The target is a RelE/ParE family toxin of a type II toxin-antitoxin system from Inhella sp., possibly a single domain of the protein.

Target sequence: MSSAQGGFQVSYTRQAQDDLLRLYDFLLARARHSEDLARAQEVIDQLREHVERRLSQTPHLYRHPLGNPHLRELVVAAPGAGYVALYDITDSRKVTVIAVRHQLEDDYL

Starting binder sequence: NNGDFSFDEKELKKIVATSPTSEVEAVLAKDFRQALKAGNTEASEKLIEIAAKAKHLQKLAEFLLKAYLFYLEMNN

Predicted starting complex, target first:
């Protein structure tokens, strides 16, 4: 869904969707009570919201990652954790999120 | 894929009825996570139903449903 302000439509690759599931599963594996489940959902919801809001509005603002001039990273702080989204500006109106990882992970999967 | 995960429904319902809430929540959350990882939608839905029918587990049932719907969305 495109934003009325920024004009970029944000989409996720299959890998990025699988990454979000993996990150969610990691949080669920540590959950012991209903409150932990609520927090896990909140983390994923806030991550998606932040990524989509920023990338629909100002995708050019963020820097290229490790040696690849066409790929960019967005760092997202969420409650108790940091995350990184790898994305590409596909054309003048489209941004594609390629991968997502926890900040402490060494690389994308 | 309703493959590799199963659970003893009768034993789980007994635990729900007789065990402390925190212990029940831990067991249900563990079984549910395993059902999700196995892609066993029948087991996942049945675990949500068991929680939803227990008055002391209504909040847990709500969160399990949200997790299930997220899983379905991402595997779409």
């Amino acid at each position: 869904m495109s934003s009325a302000q920024g004009g970029f439509q944000v989409s996720y690759t299959r890998q990025a969707q699988d990454d979000l599931l993996r990150l969610y599963d990691f949080l669920l594996a540590r959950a012991r009570h209903s409150e932990d489940l609520a927090r896990a959902q909140e983390v994923i919801d806030q991550l998606r919201e932040h990524v989509e809001r920023r990338l629909s509005q100002t995708p050019h603002l963020y820097r290229h990652p490790l040696g690849n001039p066409h790929l960019r990273e967005l760092v997202v702080a969420a409650p108790g954790a940091g995350y990184v989204a790898l994305y590409d500006i596909t054309d003048s109106r489209k941004v594609t999120v390629i991968a997502v990882r926890h900040q402490l992970e060494d690389d994308y999967l | 894929n309703n493959g590799d995960f199963s659970f003893d429904e009768k034993e789980l319902k007994k635990i729900v009825a007789t065990s402390p809430t925190s212990e029940v929540e831990a067991v249900l959350a563990k079984d549910f996570r395993q059902a999700l990882k196995a892609g066993n939608t029948e087991a996942s839905e049945k675990l949500i139903e068991i929680a939803a029918k227990a008055k002391h587990l209504q909040k847990l049932a709500e969160f399990l449903l949200k997790a299930y719907l997220f899983y379905l969305e991402m595997n779409n």

All structures and effects on binding described here are computed, not measured.

## Trial 1: L60Y and M74L

Both substitutions are in binder helix 4, where L60 grazes the target's S34 and L37, and M74 rests against its Q17, L20 and L21. The pair is predicted to be damaging, and the variant cannot be placed reliably on the target. Tyrosine may be too bulky, or branched leucine may lack methionine's reach, but the effects cannot be separated. The starting sequence remains the working design.

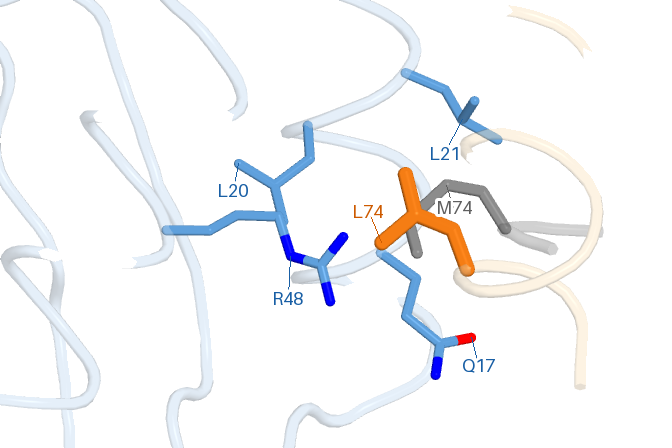
M74L beside target Q17, L20, L21 and R48, with the old side chain gray, the new one orange and target residues blue. Each close-up shows one of several predicted models, with close polar atoms joined by dashes; the discussion ignores those that don't recur across predictions.

## Trial 2: A67L

Binder A67, in helix 4, lies against the ring of target Y24. With leucine here, predicted affinity decreases and the binding mode becomes uncertain. Alanine probably lets the helix approach the tyrosine closely, leaving little room for a larger side chain. A67 stays.

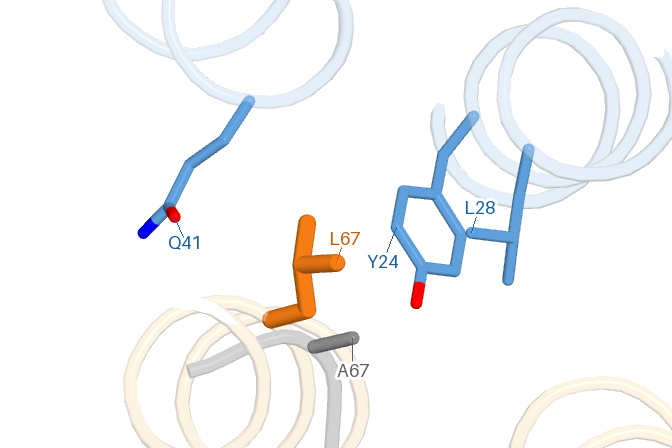
A67L with target Y24, L28 and Q41.

## Trial 3: K37L

In binder helix 2, K37 leans on target D25 and forms a salt bridge with it. Leucine is predicted to be deleterious and is not kept. No dependable complex emerges, plausibly because a hydrocarbon side chain offers the aspartate no compensating charge.

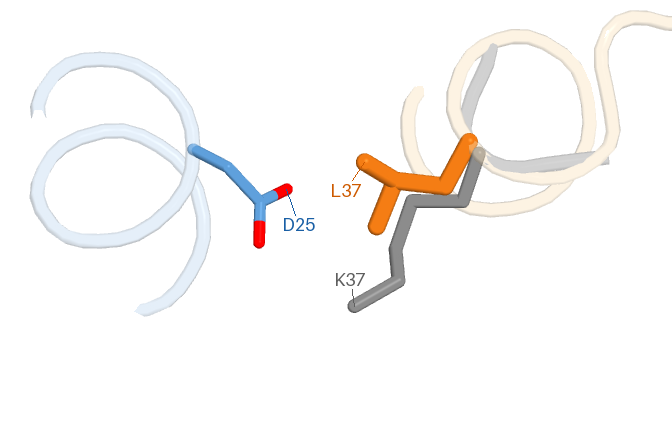
K37L near target D25, with the variant superposed on the earlier design's pose.

## Trial 4: N75Y

N75, at the end of binder helix 4, makes only glancing contact with target L21. Predicted affinity decreases with tyrosine, so the asparagine is retained. The variant has no well-defined position on the target, and the slight original contact does not explain why.

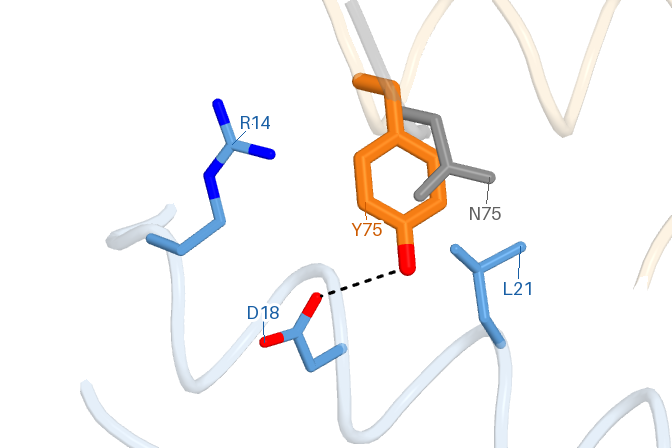
N75Y with target R14, D18 and L21.

## Trial 5: R33W and L60T

Binder R33, in helix 2, forms a salt bridge with target D25 while lying along target L28 and A29. Binder L60 just reaches the target's S34 and L37. Together the substitutions are predicted to be damaging, and neither is carried forward. Without a trustworthy model of the complex, I suspect the lost arginine charge, although threonine, a poorer helix former than leucine, could also contribute.

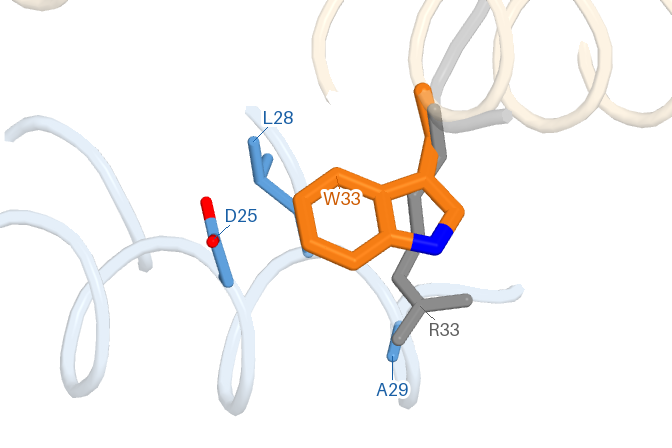
R33W with target D25, L28 and A29.

## Trial 6: R33E and K37E

This trial reverses the charge of both helix 2 residues that pair with target D25, one of which, R33, also contacts target L28 and A29. The double substitution is predicted to be deleterious and is dropped. Its placement is unresolved, as one might expect when acidic side chains are presented to an aspartate in place of basic ones.

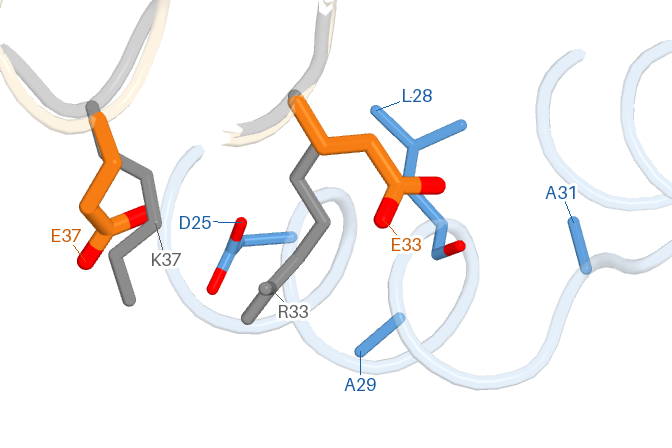
R33E and K37E near target D25, L28, A29 and A31, with the variant superposed on the earlier design's pose.

## Trial 7: K30R

Binder K30 belongs to helix 2 but has no persistent contact with the target. Arginine is predicted to be neutral. It finds no partner either, and it preserves the charge, so little difference would be expected. The working design keeps lysine.

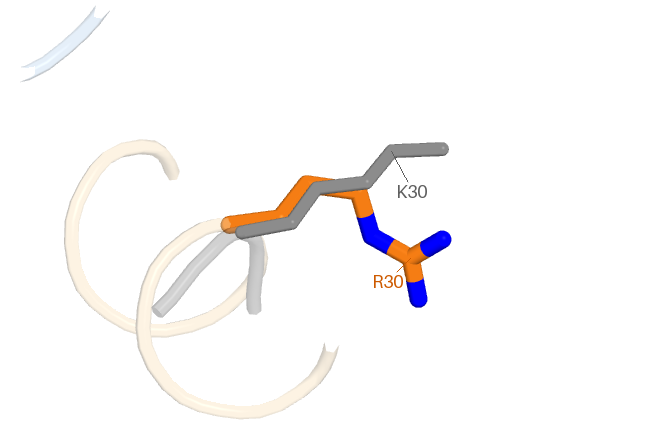
K30R, with no target residue near enough to be drawn.

## Trial 8: A26I

A26, in binder helix 2, brushes R32 in a target loop. The change to isoleucine is predicted to be tolerated, with no clear gain, and is not adopted. The larger side chain settles against target R32 and H33, while binder F63 loses contact with target A38. The gain and loss may roughly cancel.

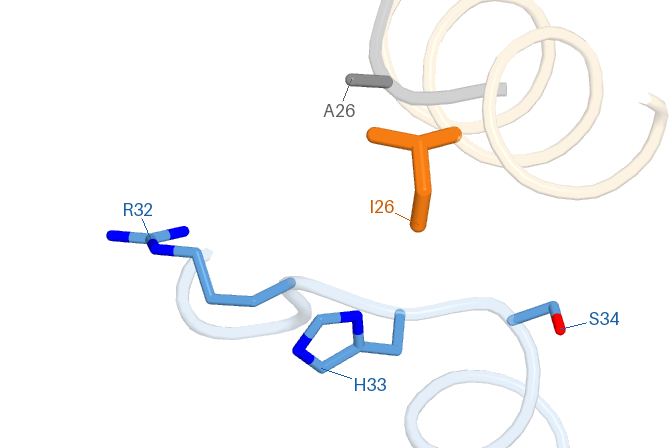
A26I with target R32, H33 and S34.

## Trial 9: E25A and R33H

Binder E25, in helix 2, touches target S34 and hydrogen-bonds to it. Binder R33 engages target D25, L28 and A29. Predicted affinity decreases when both are replaced, and the pair is discarded. No convincing arrangement of the complex is found. Histidine is shorter than arginine and mostly uncharged, making it a poor partner for D25, but alanine's inability to form the side-chain hydrogen bond could matter too.

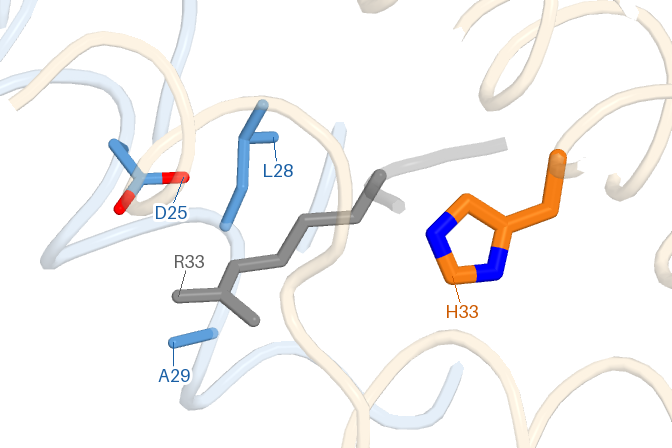
R33H near target D25, L28 and A29, with the variant superposed on the earlier design's pose.

## Trial 10: L60A and A67L

In binder helix 4, L60 lightly contacts target S34 and L37, and A67 sits against target Y24. The combination is predicted to be damaging, leaves the docking uncertain and is not retained. A67L was unfavorable alone, so crowding at Y24 may be explanation enough. Shrinking L60 does not rescue it, and the effect of L60A itself remains unknown.

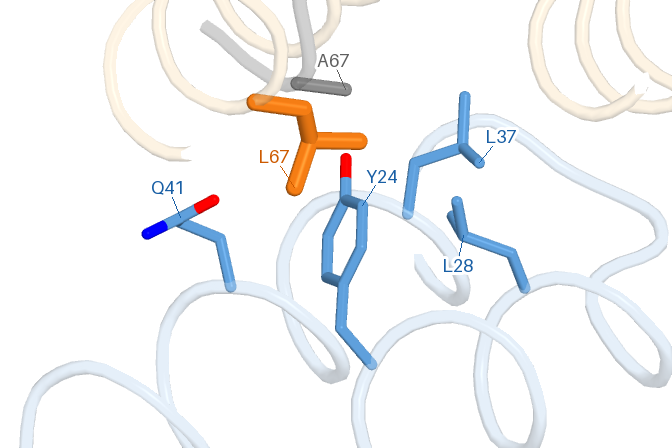
A67L with target Y24, L28, L37 and Q41.

## Trial 11: A29V and K37R

Both positions are in binder helix 2: A29 makes no lasting target contact, and K37 lies against target D25 in a salt bridge. The pair is predicted to be advantageous and enters the working design. V29 now reaches target L37, and binder R37 maintains the bridge to D25, although binder E25 loses its hydrogen bond to target S34. Valine may fill a small hydrophobic gap, and arginine may suit the carboxylate better, but neither is tested alone.

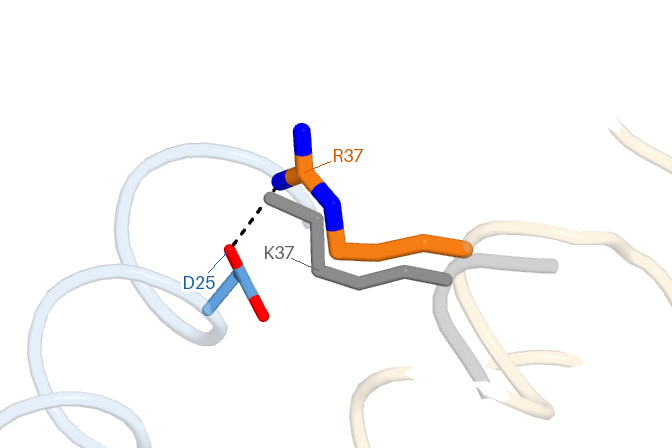
K37R with target D25.

## Trial 12: R37A and K66E

Binder R37 pairs with target D25, while K66, in binder helix 4, skims target Q41. With these substitutions predicted affinity decreases, so the working design is unchanged.

A37 no longer holds the target, and binder R33 also loses its bridge to D25, hydrogen-bonding instead to the backbone of target L28. Binder V29 picks up target A31. E66 contacts Q41 but lies near the target's acidic D45, and binder E25 comes close to target E35. Lost salt bridges and new repulsion are both plausible causes.

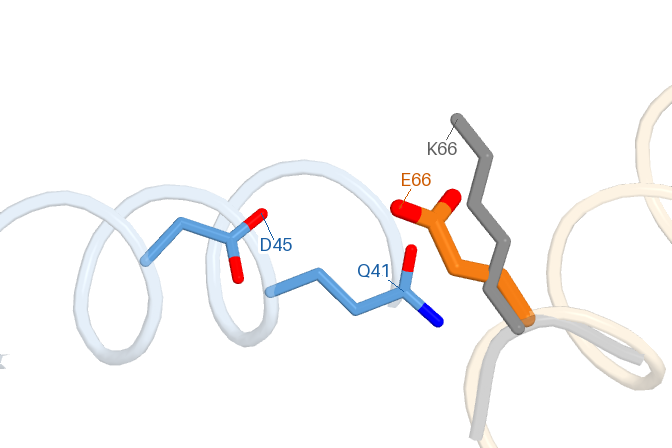
K66E with target Q41 and D45.

## Trial 13: N76Q

The binder's C-terminal N76 has a marginal contact with target R14. Glutamine is predicted to be neutral and is not taken forward. It makes the same faint contact, suggesting that a slightly longer amide adds little at this edge of the interface.

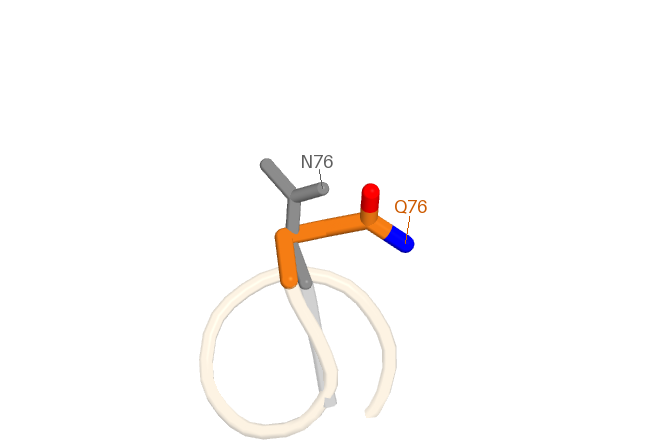
N76Q, with no target residue near enough to be drawn.

## Trial 14: A26S

In the current working design, A26 of binder helix 2 has no consistent target contact. Predicted affinity increases greatly with serine, which is carried forward. The backbone of S26 hydrogen-bonds to the backbone of target R32. Nearby, binder E25 gains contact with target H33, and binder V29 with target A31 and R32.

The new hydrogen bond does not use the serine hydroxyl, so the benefit seems indirect, perhaps a closer seating of helix 2 against the target loop. Isoleucine reached this loop without a predicted gain, though in an earlier background, which hints that added bulk alone is not enough.

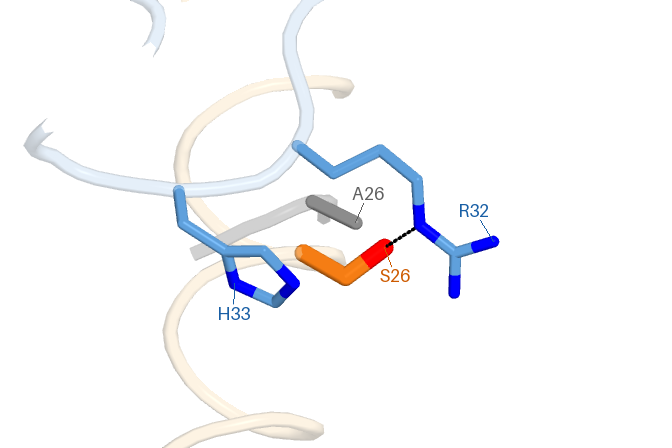
A26S with target R32 and H33.

## Trial 15: F63E

F63, in binder helix 4, rests on target L37 and A38. Glutamate is predicted to be beneficial and joins the working design. E63 preserves both contacts and adds target S34, with no salt bridge to account for the gain. Its methylene groups may supply enough nonpolar contact, while its carboxylate suits a partly exposed site beside serine better than an aromatic ring does.

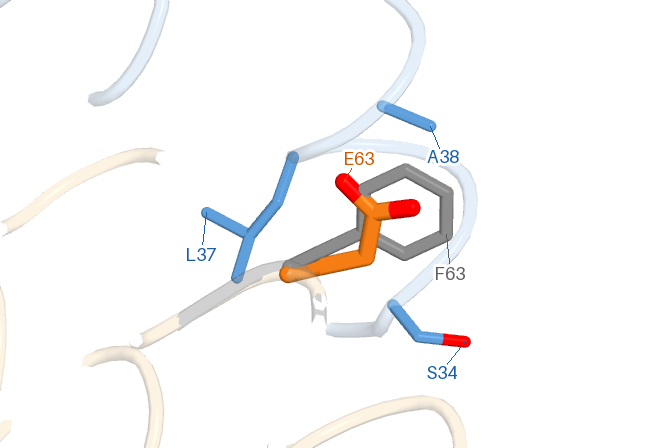
F63E with target S34, L37 and A38.

## Trial 16: K59P

Binder K59, in helix 4, only grazes target S34. Proline is predicted to be severely damaging and is not kept. P59 loses that contact, and the changes spread: binder S26 loses its backbone bond to target R32, binder R33 its bridge to target D25, and binder A67 its contact with target Y24. R33 turns to the backbone of target A29 and A31, and binder F70 meets target Q41. Proline lacks the amide hydrogen used in helical bonding and may shift the binder in this model, although that need not happen in every sequence context.

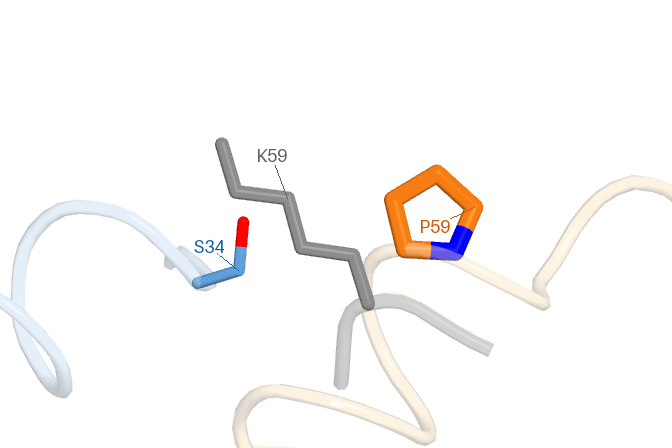
K59P with target S34.

## Trial 17: F32L

F32 sits in binder helix 2 without a stable target contact. Leucine is predicted to be tolerated, but brings no clear advantage and is left out. L32 also stays off the target. Elsewhere, binder Y71 gains contact with target Y24 and a hydrogen bond to target D25, while binder V29 loses target H33. These look like small adjustments that offset each other.

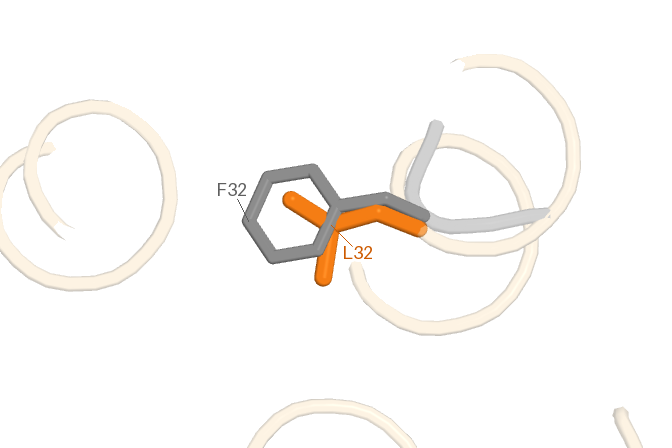
F32L, with no target residue near enough to be drawn.

## Trial 18: I15K and L65R

Neither I15 in binder helix 1 nor L65 in helix 4 engages the target. Predicted affinity is essentially unchanged when both become basic, and the working design stays as it is. The new side chains remain outside the interface, which probably explains the indifference but says little about the binder's own stability.

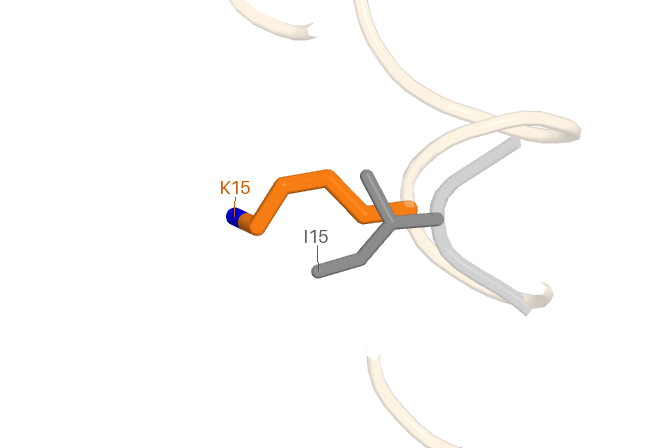
I15K, with no target residue near enough to be drawn.

## Trial 19: T41V and K59P

T41, in binder helix 3, makes no regular target contact, and binder K59 lightly touches target S34. This pair is predicted to be neutral and is not adopted. V41 stays clear of the target, and P59 retains the slight contact with S34.

The contrast with K59P alone is striking, and the contacts do not explain it. Valine might compensate within the binder, or the prediction for this proline may be variable. Either way, proline at 59 is not invariably disruptive in these models.

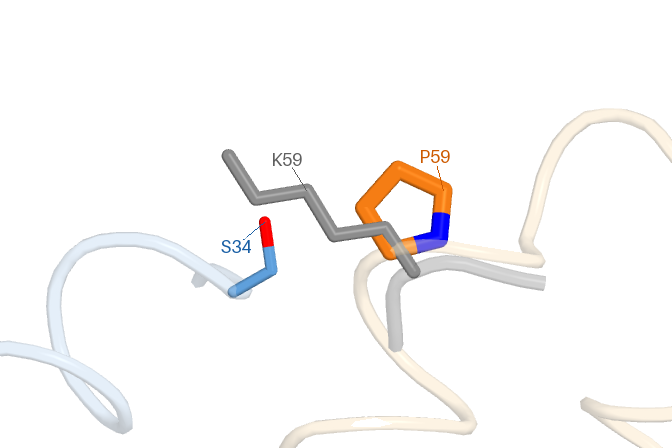
K59P with target S34.

## What the predictions favor

The best design overall carries A26S, A29V, K37R and F63E. Its predicted binding is much stronger than that of the starting design, and its interface is modelled with confidence.

Final binder sequence: NNGDFSFDEKELKKIVATSPTSEVESVLVKDFRQALRAGNTEASEKLIEIAAKAKHLQKLAEELLKAYLFYLEMNN

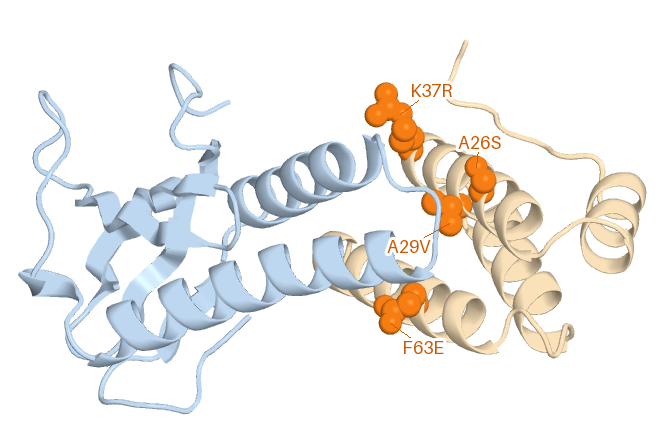
The final complex, with the target pale blue, the binder pale orange and side chains that differ from the start shown as orange spheres.

On binder helix 2, the predictions favor long, basic side chains at 33 and 37, both paired with target D25. Every variant that removes either charge fares worse, although only K37L tests this alone. They also favor a close fit to the target's A31–H33 loop. Serine at binder 26, the substitution with the largest predicted gain, bonds through its backbone to target R32, while a compact hydrophobic valine at binder 29 touches both the loop and target L37.

On helix 4, the predictions favor a small residue at 67 against target Y24, and glutamate over phenylalanine at 63 beside target S34, L37 and A38. Binder L60 and L64 contact target S34 and L37, respectively. Binder F70 covers target L20, L21, Y24 and I44, binder M74 meets target M1, Q17, L20 and L21, and binder E73 forms a salt bridge with target R48. These contacts suggest keeping large hydrophobic side chains at 70 and 74 and an acid at 73, though none is tested individually.

The predictions argue against neutral or acidic replacements facing target D25, extra bulk at binder 67 and tyrosine at 75. An acid at 66, near target D45, is suspect, and proline at 59 is a risk with no predicted benefit. Substitutions confined to positions away from the interface leave predicted affinity about where it was.